Substitutions in a minibinder against a TfoX N-terminal domain-containing protein

The target is a TfoX N-terminal domain-containing protein from Balneolaceae.

Target sequence: MSYNSKLEDRIDHFFIDNELLEKKKQMGGVGWLINGNMCFGIFEDLLVVRFEESIARSLVSKKGVSLFEQEQDDLNGFISLEPIIYNNNKAFRKFLTHSFDYTSTLPAKEHDDTRNLDLDL

Starting binder sequence: MSEKLEMFMAYMNADYMFEFALRERGKGAAARFIEQEREALRRSPSPTAPARLSFLDALERRLRRA

All structures and binding effects described here are computed predictions, and none has been measured.

The Y11A variant, set against the starting design, is predicted to be a stronger binder. In the binder's first helix, alanine retains tyrosine's contacts with target Gln26 and Met27, while binder Met7 and Phe55 now reach Met27 too. Removing the ring probably lets the surrounding side chains settle closer to the target. Y11A is carried forward.

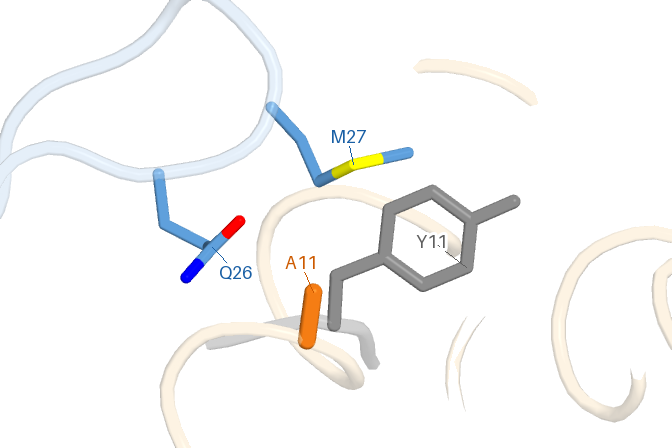
Y11A beside target Gln26 and Met27, with the old side chain gray, the new one orange and target residues blue. Here and below, any dashes link polar atoms that lie close in one sampled model; the text follows the consensus of the predictions, so the two can differ.

The E6R/M12Y change seems to hurt predicted binding greatly and is dropped. Arg6 adds hydrogen bonds to target Gln70 and the Glu69 backbone. Tyr12 keeps methionine's contacts with target Lys24, Gln26 and Gly31, reaches Leu33 and Met38, and hydrogen-bonds to the target backbone. These gains do not explain the loss, though a rigid ring may fit poorly against these strands.

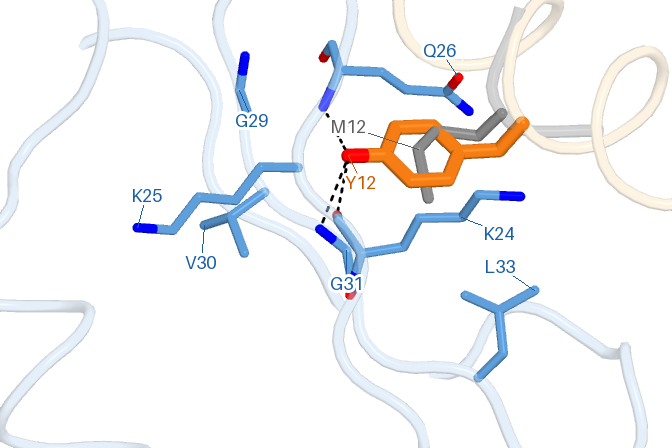
M12Y near target Lys24, Gln26, Gly31 and Leu33.

E6V/M12T/R25Y yields a binder predicted to be about equivalent to the best design so far. Val6 trades target Gln70 for Phe68, Glu71 and Leu75, Thr12 touches target Lys24 and Met38 but leaves Gln26 and Gly31, and Tyr25 grazes the target's C-terminal end. The binder shifts, and gains and losses may cancel. None of these substitutions is kept.

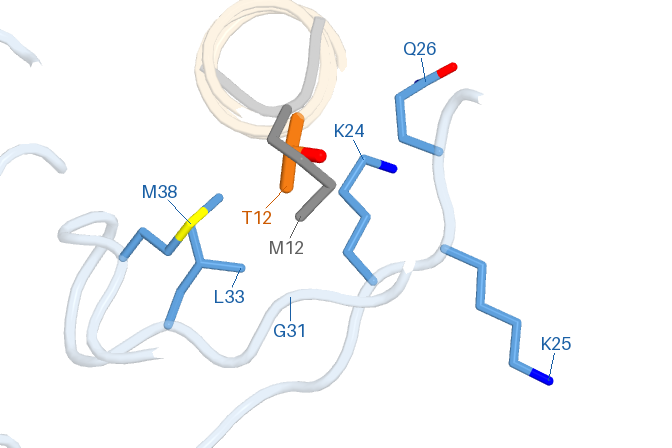
M12T near target Lys24, Gln26, Gly31 and Met38.

For this binder, K4G/A11M/R25M is predicted to hinder binding and is set aside. Gly4 gives up most of lysine's contact with target Phe43, and glycine tends to weaken helices. Met11 touches target Met27 but not Gln26, and binder Met7 loses Met27. Met25 finds new contacts at target Thr114 and Asp118, apparently too little to compensate.

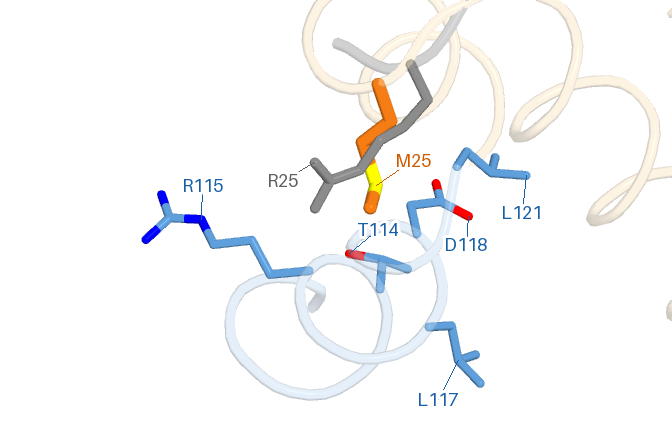
R25M near target Thr114, Leu117 and Asp118.

Bearing M9F/Y16R, the binder is expected to bind far less strongly. Met9 lies among target Met38, Val48, Phe68 and Phe78; phenylalanine also reaches Gln70 and Leu75, and the binder shifts. Arg16 loses tyrosine's contact with target Leu33 and places a positive charge near target Lys109. Crowding, repulsion or both could be responsible, and neither substitution is retained.

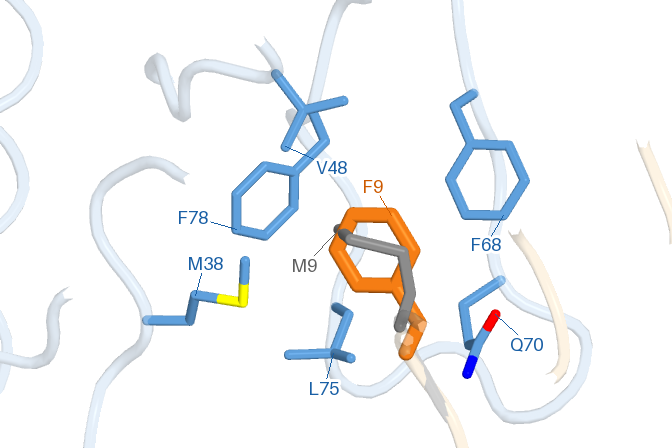
M9F among target Met38, Val48, Phe68 and Phe78.

One would expect the L5D/E6R variant to bind much more weakly than the best design so far. It cannot be placed reliably on the target, so its contacts are unknown. Glu6 had touched target Gln70, and Leu5 had rested on target Phe43, Val48 and Phe68. Burying aspartate in that hydrophobic patch would probably be costly, although E6R may contribute.

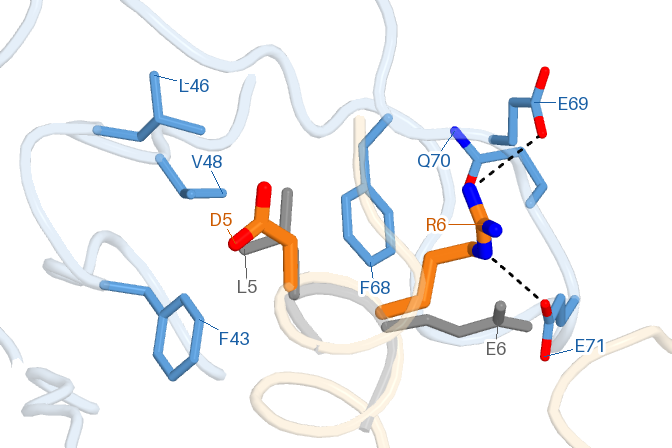
L5D/E6R with target Phe43, Val48, Phe68 and Gln70.

The M9L/A11F variant, set against the best design so far, is a weaker predicted binder. Leu9 loses target Val48 and gains Leu75, suggesting that a branched chain cannot follow methionine's path. Phe11 still touches target Gln26 and Met27, but binder Phe55 loses Met27, reversing a gain seen with Y11A. Either substitution could account for the decline.

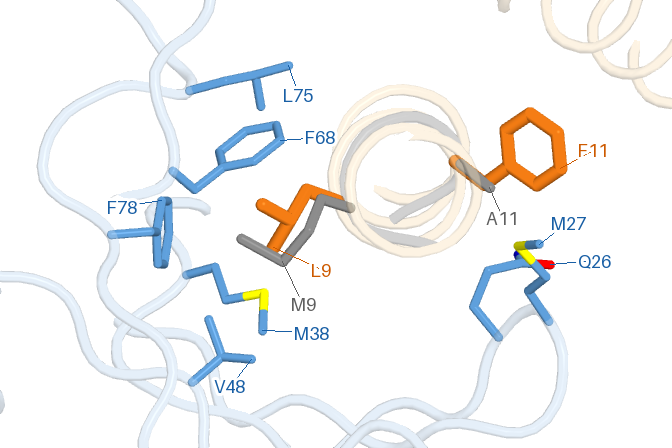
M9L/A11F with target Gln26, Met27, Val48 and Leu75.

The K4Y/A11M/R32Y change seems to hurt modelled binding. Tyr4 keeps target Phe43 and adds target Met1, while Tyr32, in the second helix, makes a new contact with target Leu121. Met11 again lacks alanine's contact with target Gln26, and the salt bridge from binder Arg52 to target Asp73 disappears. The result fits a preference for a small residue at position 11 without isolating it.

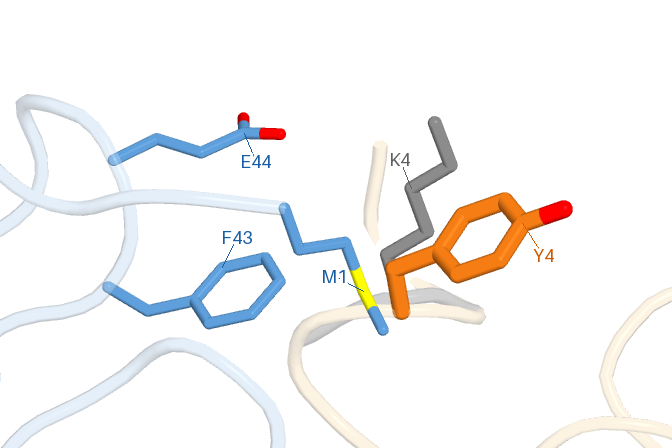
K4Y near target Met1, Phe43 and Glu44.

F8D/F20L/R25P, applied to this binder, yields a far looser predicted binder, with no dependable bound arrangement. Phe8 had covered target Gly29, Val30, Met38 and Phe43, and Phe20 had touched target Glu110. Aspartate is a poor chemical match for the nonpolar surface under position 8, and proline may distort the first helix, but the effects cannot be separated. The best design so far still carries only Y11A.

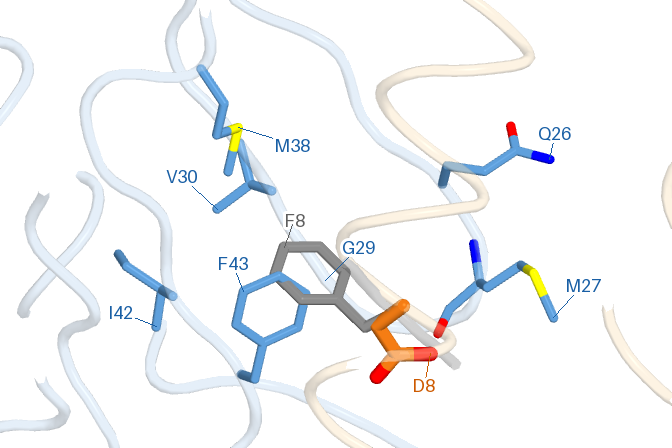
F8D with target Gly29, Val30, Met38 and Phe43.

For this binder, M1Q/A21K is predicted to help binding. Binder Met1 had no lasting contact, whereas Gln1 rests on target Phe68 and hydrogen-bonds to the Glu69 backbone. Ala21 only brushed target His111, whereas Lys21 forms salt bridges with target Asp112 and Asp118 in the acidic C-terminal stretch. Either set of polar contacts could supply the gain, and both substitutions are carried forward.

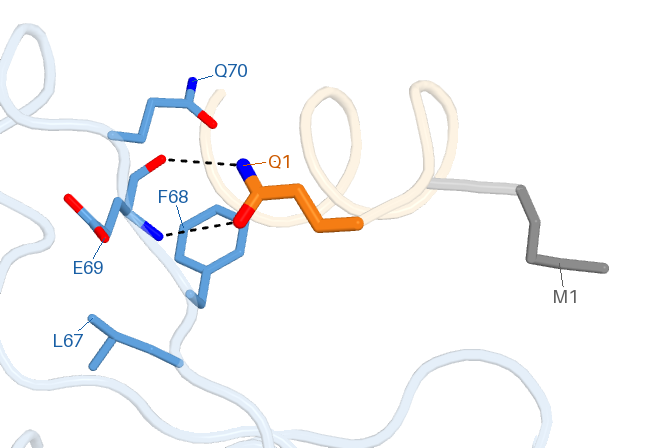
M1Q near target Phe68 and Glu69, with the old binder laid onto the new pose.

Bearing M7I/M12L/M17L, the binder is expected to bind more strongly. The partners of these positions are unchanged: Ile7 grazes target Met27, Leu12 sits on target Lys24, Gln26, Gly31 and Met38, and Leu17 touches target Lys109. Nearby, binder Asp15 gains a hydrogen bond to target Gln26, and binder Tyr16 reaches target Lys24. Side chains less flexible than methionine may fill the same space at a lower cost in motion. The substitutions are kept together.

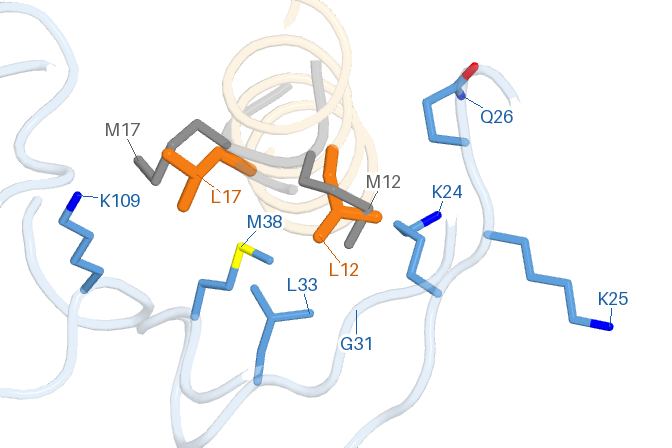
M12L/M17L with target Lys24, Gln26, Met38 and Lys109.

One would expect the E6H/L12Y/E24W variant to bind much more weakly than the best design so far. His6 exchanges target Gln70 for Glu69, and position 24 has no lasting contact before or after. Tyr12 again hydrogen-bonds to the backbone of target Lys24 and Gly31, but the binder shifts and its Gln1 loses hold of the target. Tyrosine may be too bulky here, although both variants containing it also replace Glu6.

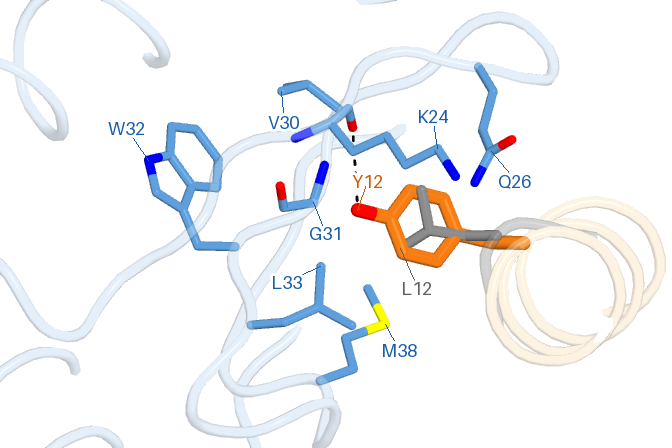
L12Y near target Lys24, Gln26, Gly31 and Met38.

The A11F/L12M variant, set against the best design so far, is predicted to be a far weaker binder. Phe11 touches target Met27 as alanine did, while Met12 lacks leucine's contact with target Met38. Binder Asp15 and Tyr16 also stop packing against target Lys24. Restoring a ring at position 11 and methionine at position 12 plausibly undoes the closer fit of the helix.

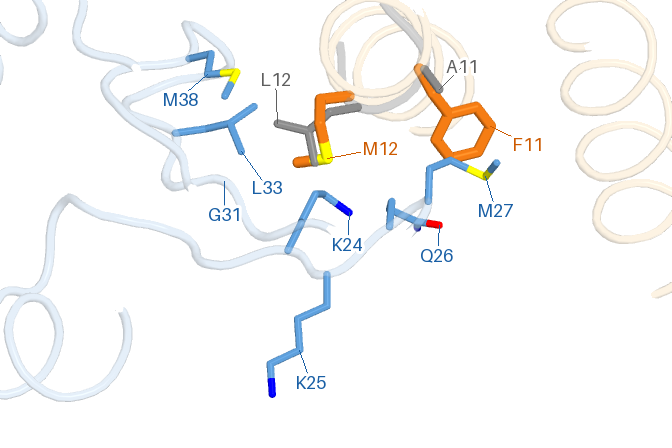
A11F/L12M with target Lys24, Gln26, Met27 and Met38.

The L5M change seems to hurt computed binding severely. Methionine keeps leucine's contacts with target Phe43, Val48 and Phe68 and adds Leu46, but binder Gln1 loses target Phe68 and Glu69. Because this substitution stands alone, it suggests that hydrophobicity is insufficient and that leucine's compact, branched shape matters.

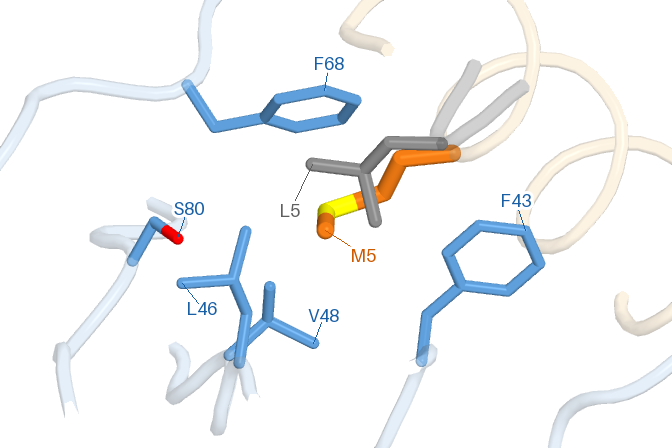
L5M among target Phe43, Leu46, Val48 and Phe68.

L5S, applied to the best design so far, yields a much looser predicted binder. Serine still touches target Phe43 and Phe68, but neither it nor binder Met9 reaches target Val48. A short polar side chain probably leaves this hydrophobic patch underfilled. Leu5 stays.

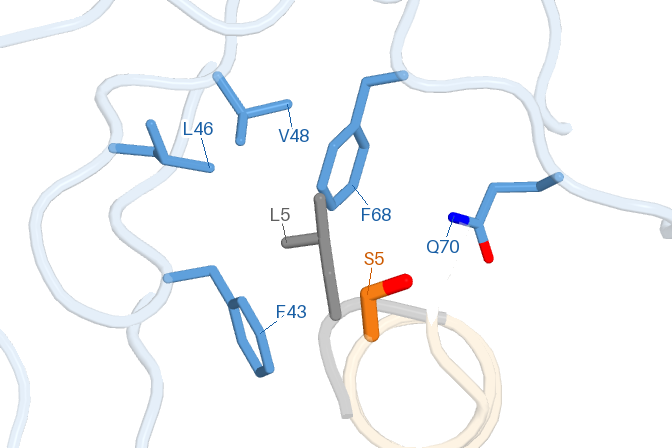
L5S among target Phe43, Val48 and Phe68.

For this binder, K4N/E19D is predicted to be roughly binding-neutral and is not adopted. Asn4 preserves the contact with target Phe43. Asp19 forms a salt bridge with target Lys24, which glutamate only brushed, while binder Leu12 loses target Gln26. The new charge pair may add little because binder Asp15 already pairs with that lysine.

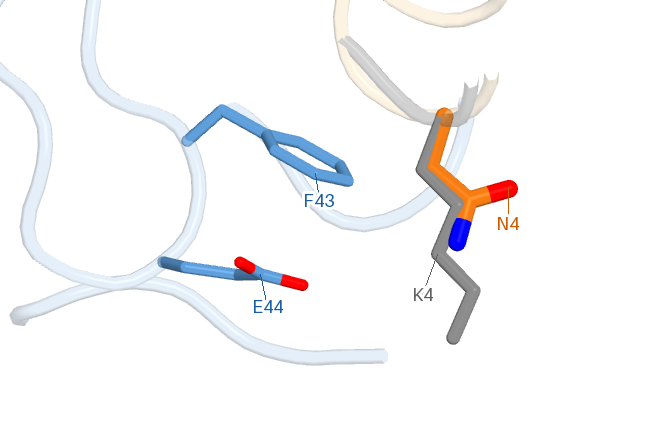
K4N beside target Phe43 and Glu44.

Bearing L12H/R25Y, the binder is expected to bind far less strongly. His12 keeps target Lys24, Gln26 and Met38 but loses Gly31, and Tyr25 gives up arginine's salt bridge with target Asp113. R25Y appeared earlier in a neutral variant, which points toward the polar ring at position 12 as the cause. However, Arg25 had no salt bridge to lose in that background, so both may matter.

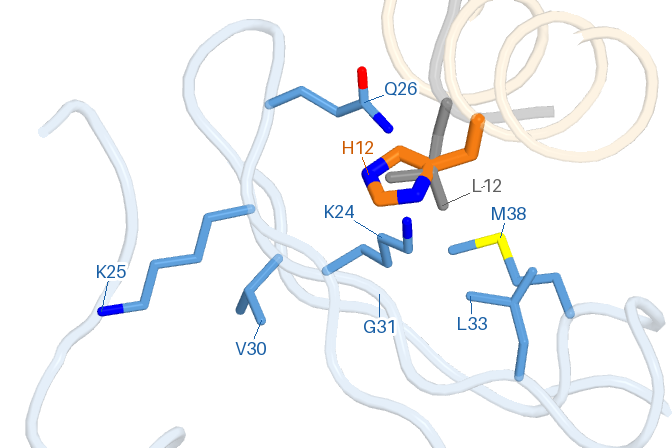
L12H near target Lys24, Gln26, Gly31 and Met38.

The best design overall carries M1Q/M7I/Y11A/M12L/M17L/A21K. It is predicted to bind far better than the starting design, and its interface is modelled with confidence.

Final binder sequence: QSEKLEIFMAALNADYLFEFKLRERGKGAAARFIEQEREALRRSPSPTAPARLSFLDALERRLRRA

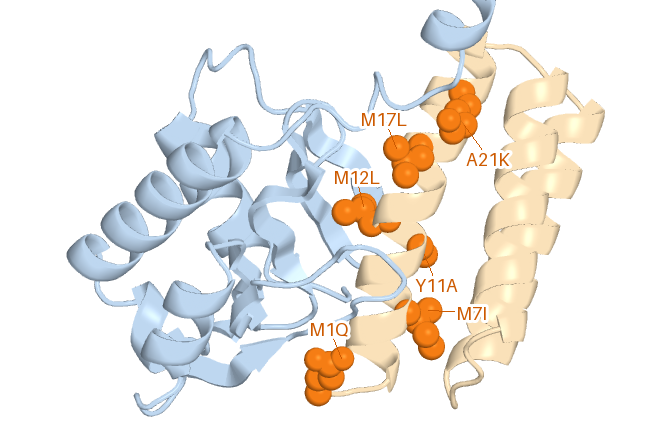
The final complex, with the target pale blue, the binder pale orange and side chains that differ from the start as orange spheres.

The predictions favor a binder whose first helix lays Leu5, Phe8 and Met9 on the hydrophobic surface around target Val30, Met38, Phe43, Val48, Phe68 and Phe78. Single substitutions give the firmest evidence, supporting leucine at position 5 and a small residue at position 11, opposite target Met27. Combined substitutions suggest keeping an aromatic ring at position 8, flexible methionine at position 9 and a compact aliphatic side chain at position 12.

Around this core, the favored design places Gln1 at the backbone of target Glu69, Asp15 and Tyr16 at target Lys24, and Arg25 and Arg52 at target Asp113 and Asp73, respectively. Lys21 may also suit the acidic C-terminal stretch, although its salt bridges do not persist in the final model. The predictions disfavor methionine or serine at position 5 and bulk at position 11. With less certainty, they also argue against aspartate at positions 5 and 8, rings at positions 9 and 12, and a positive charge at position 16.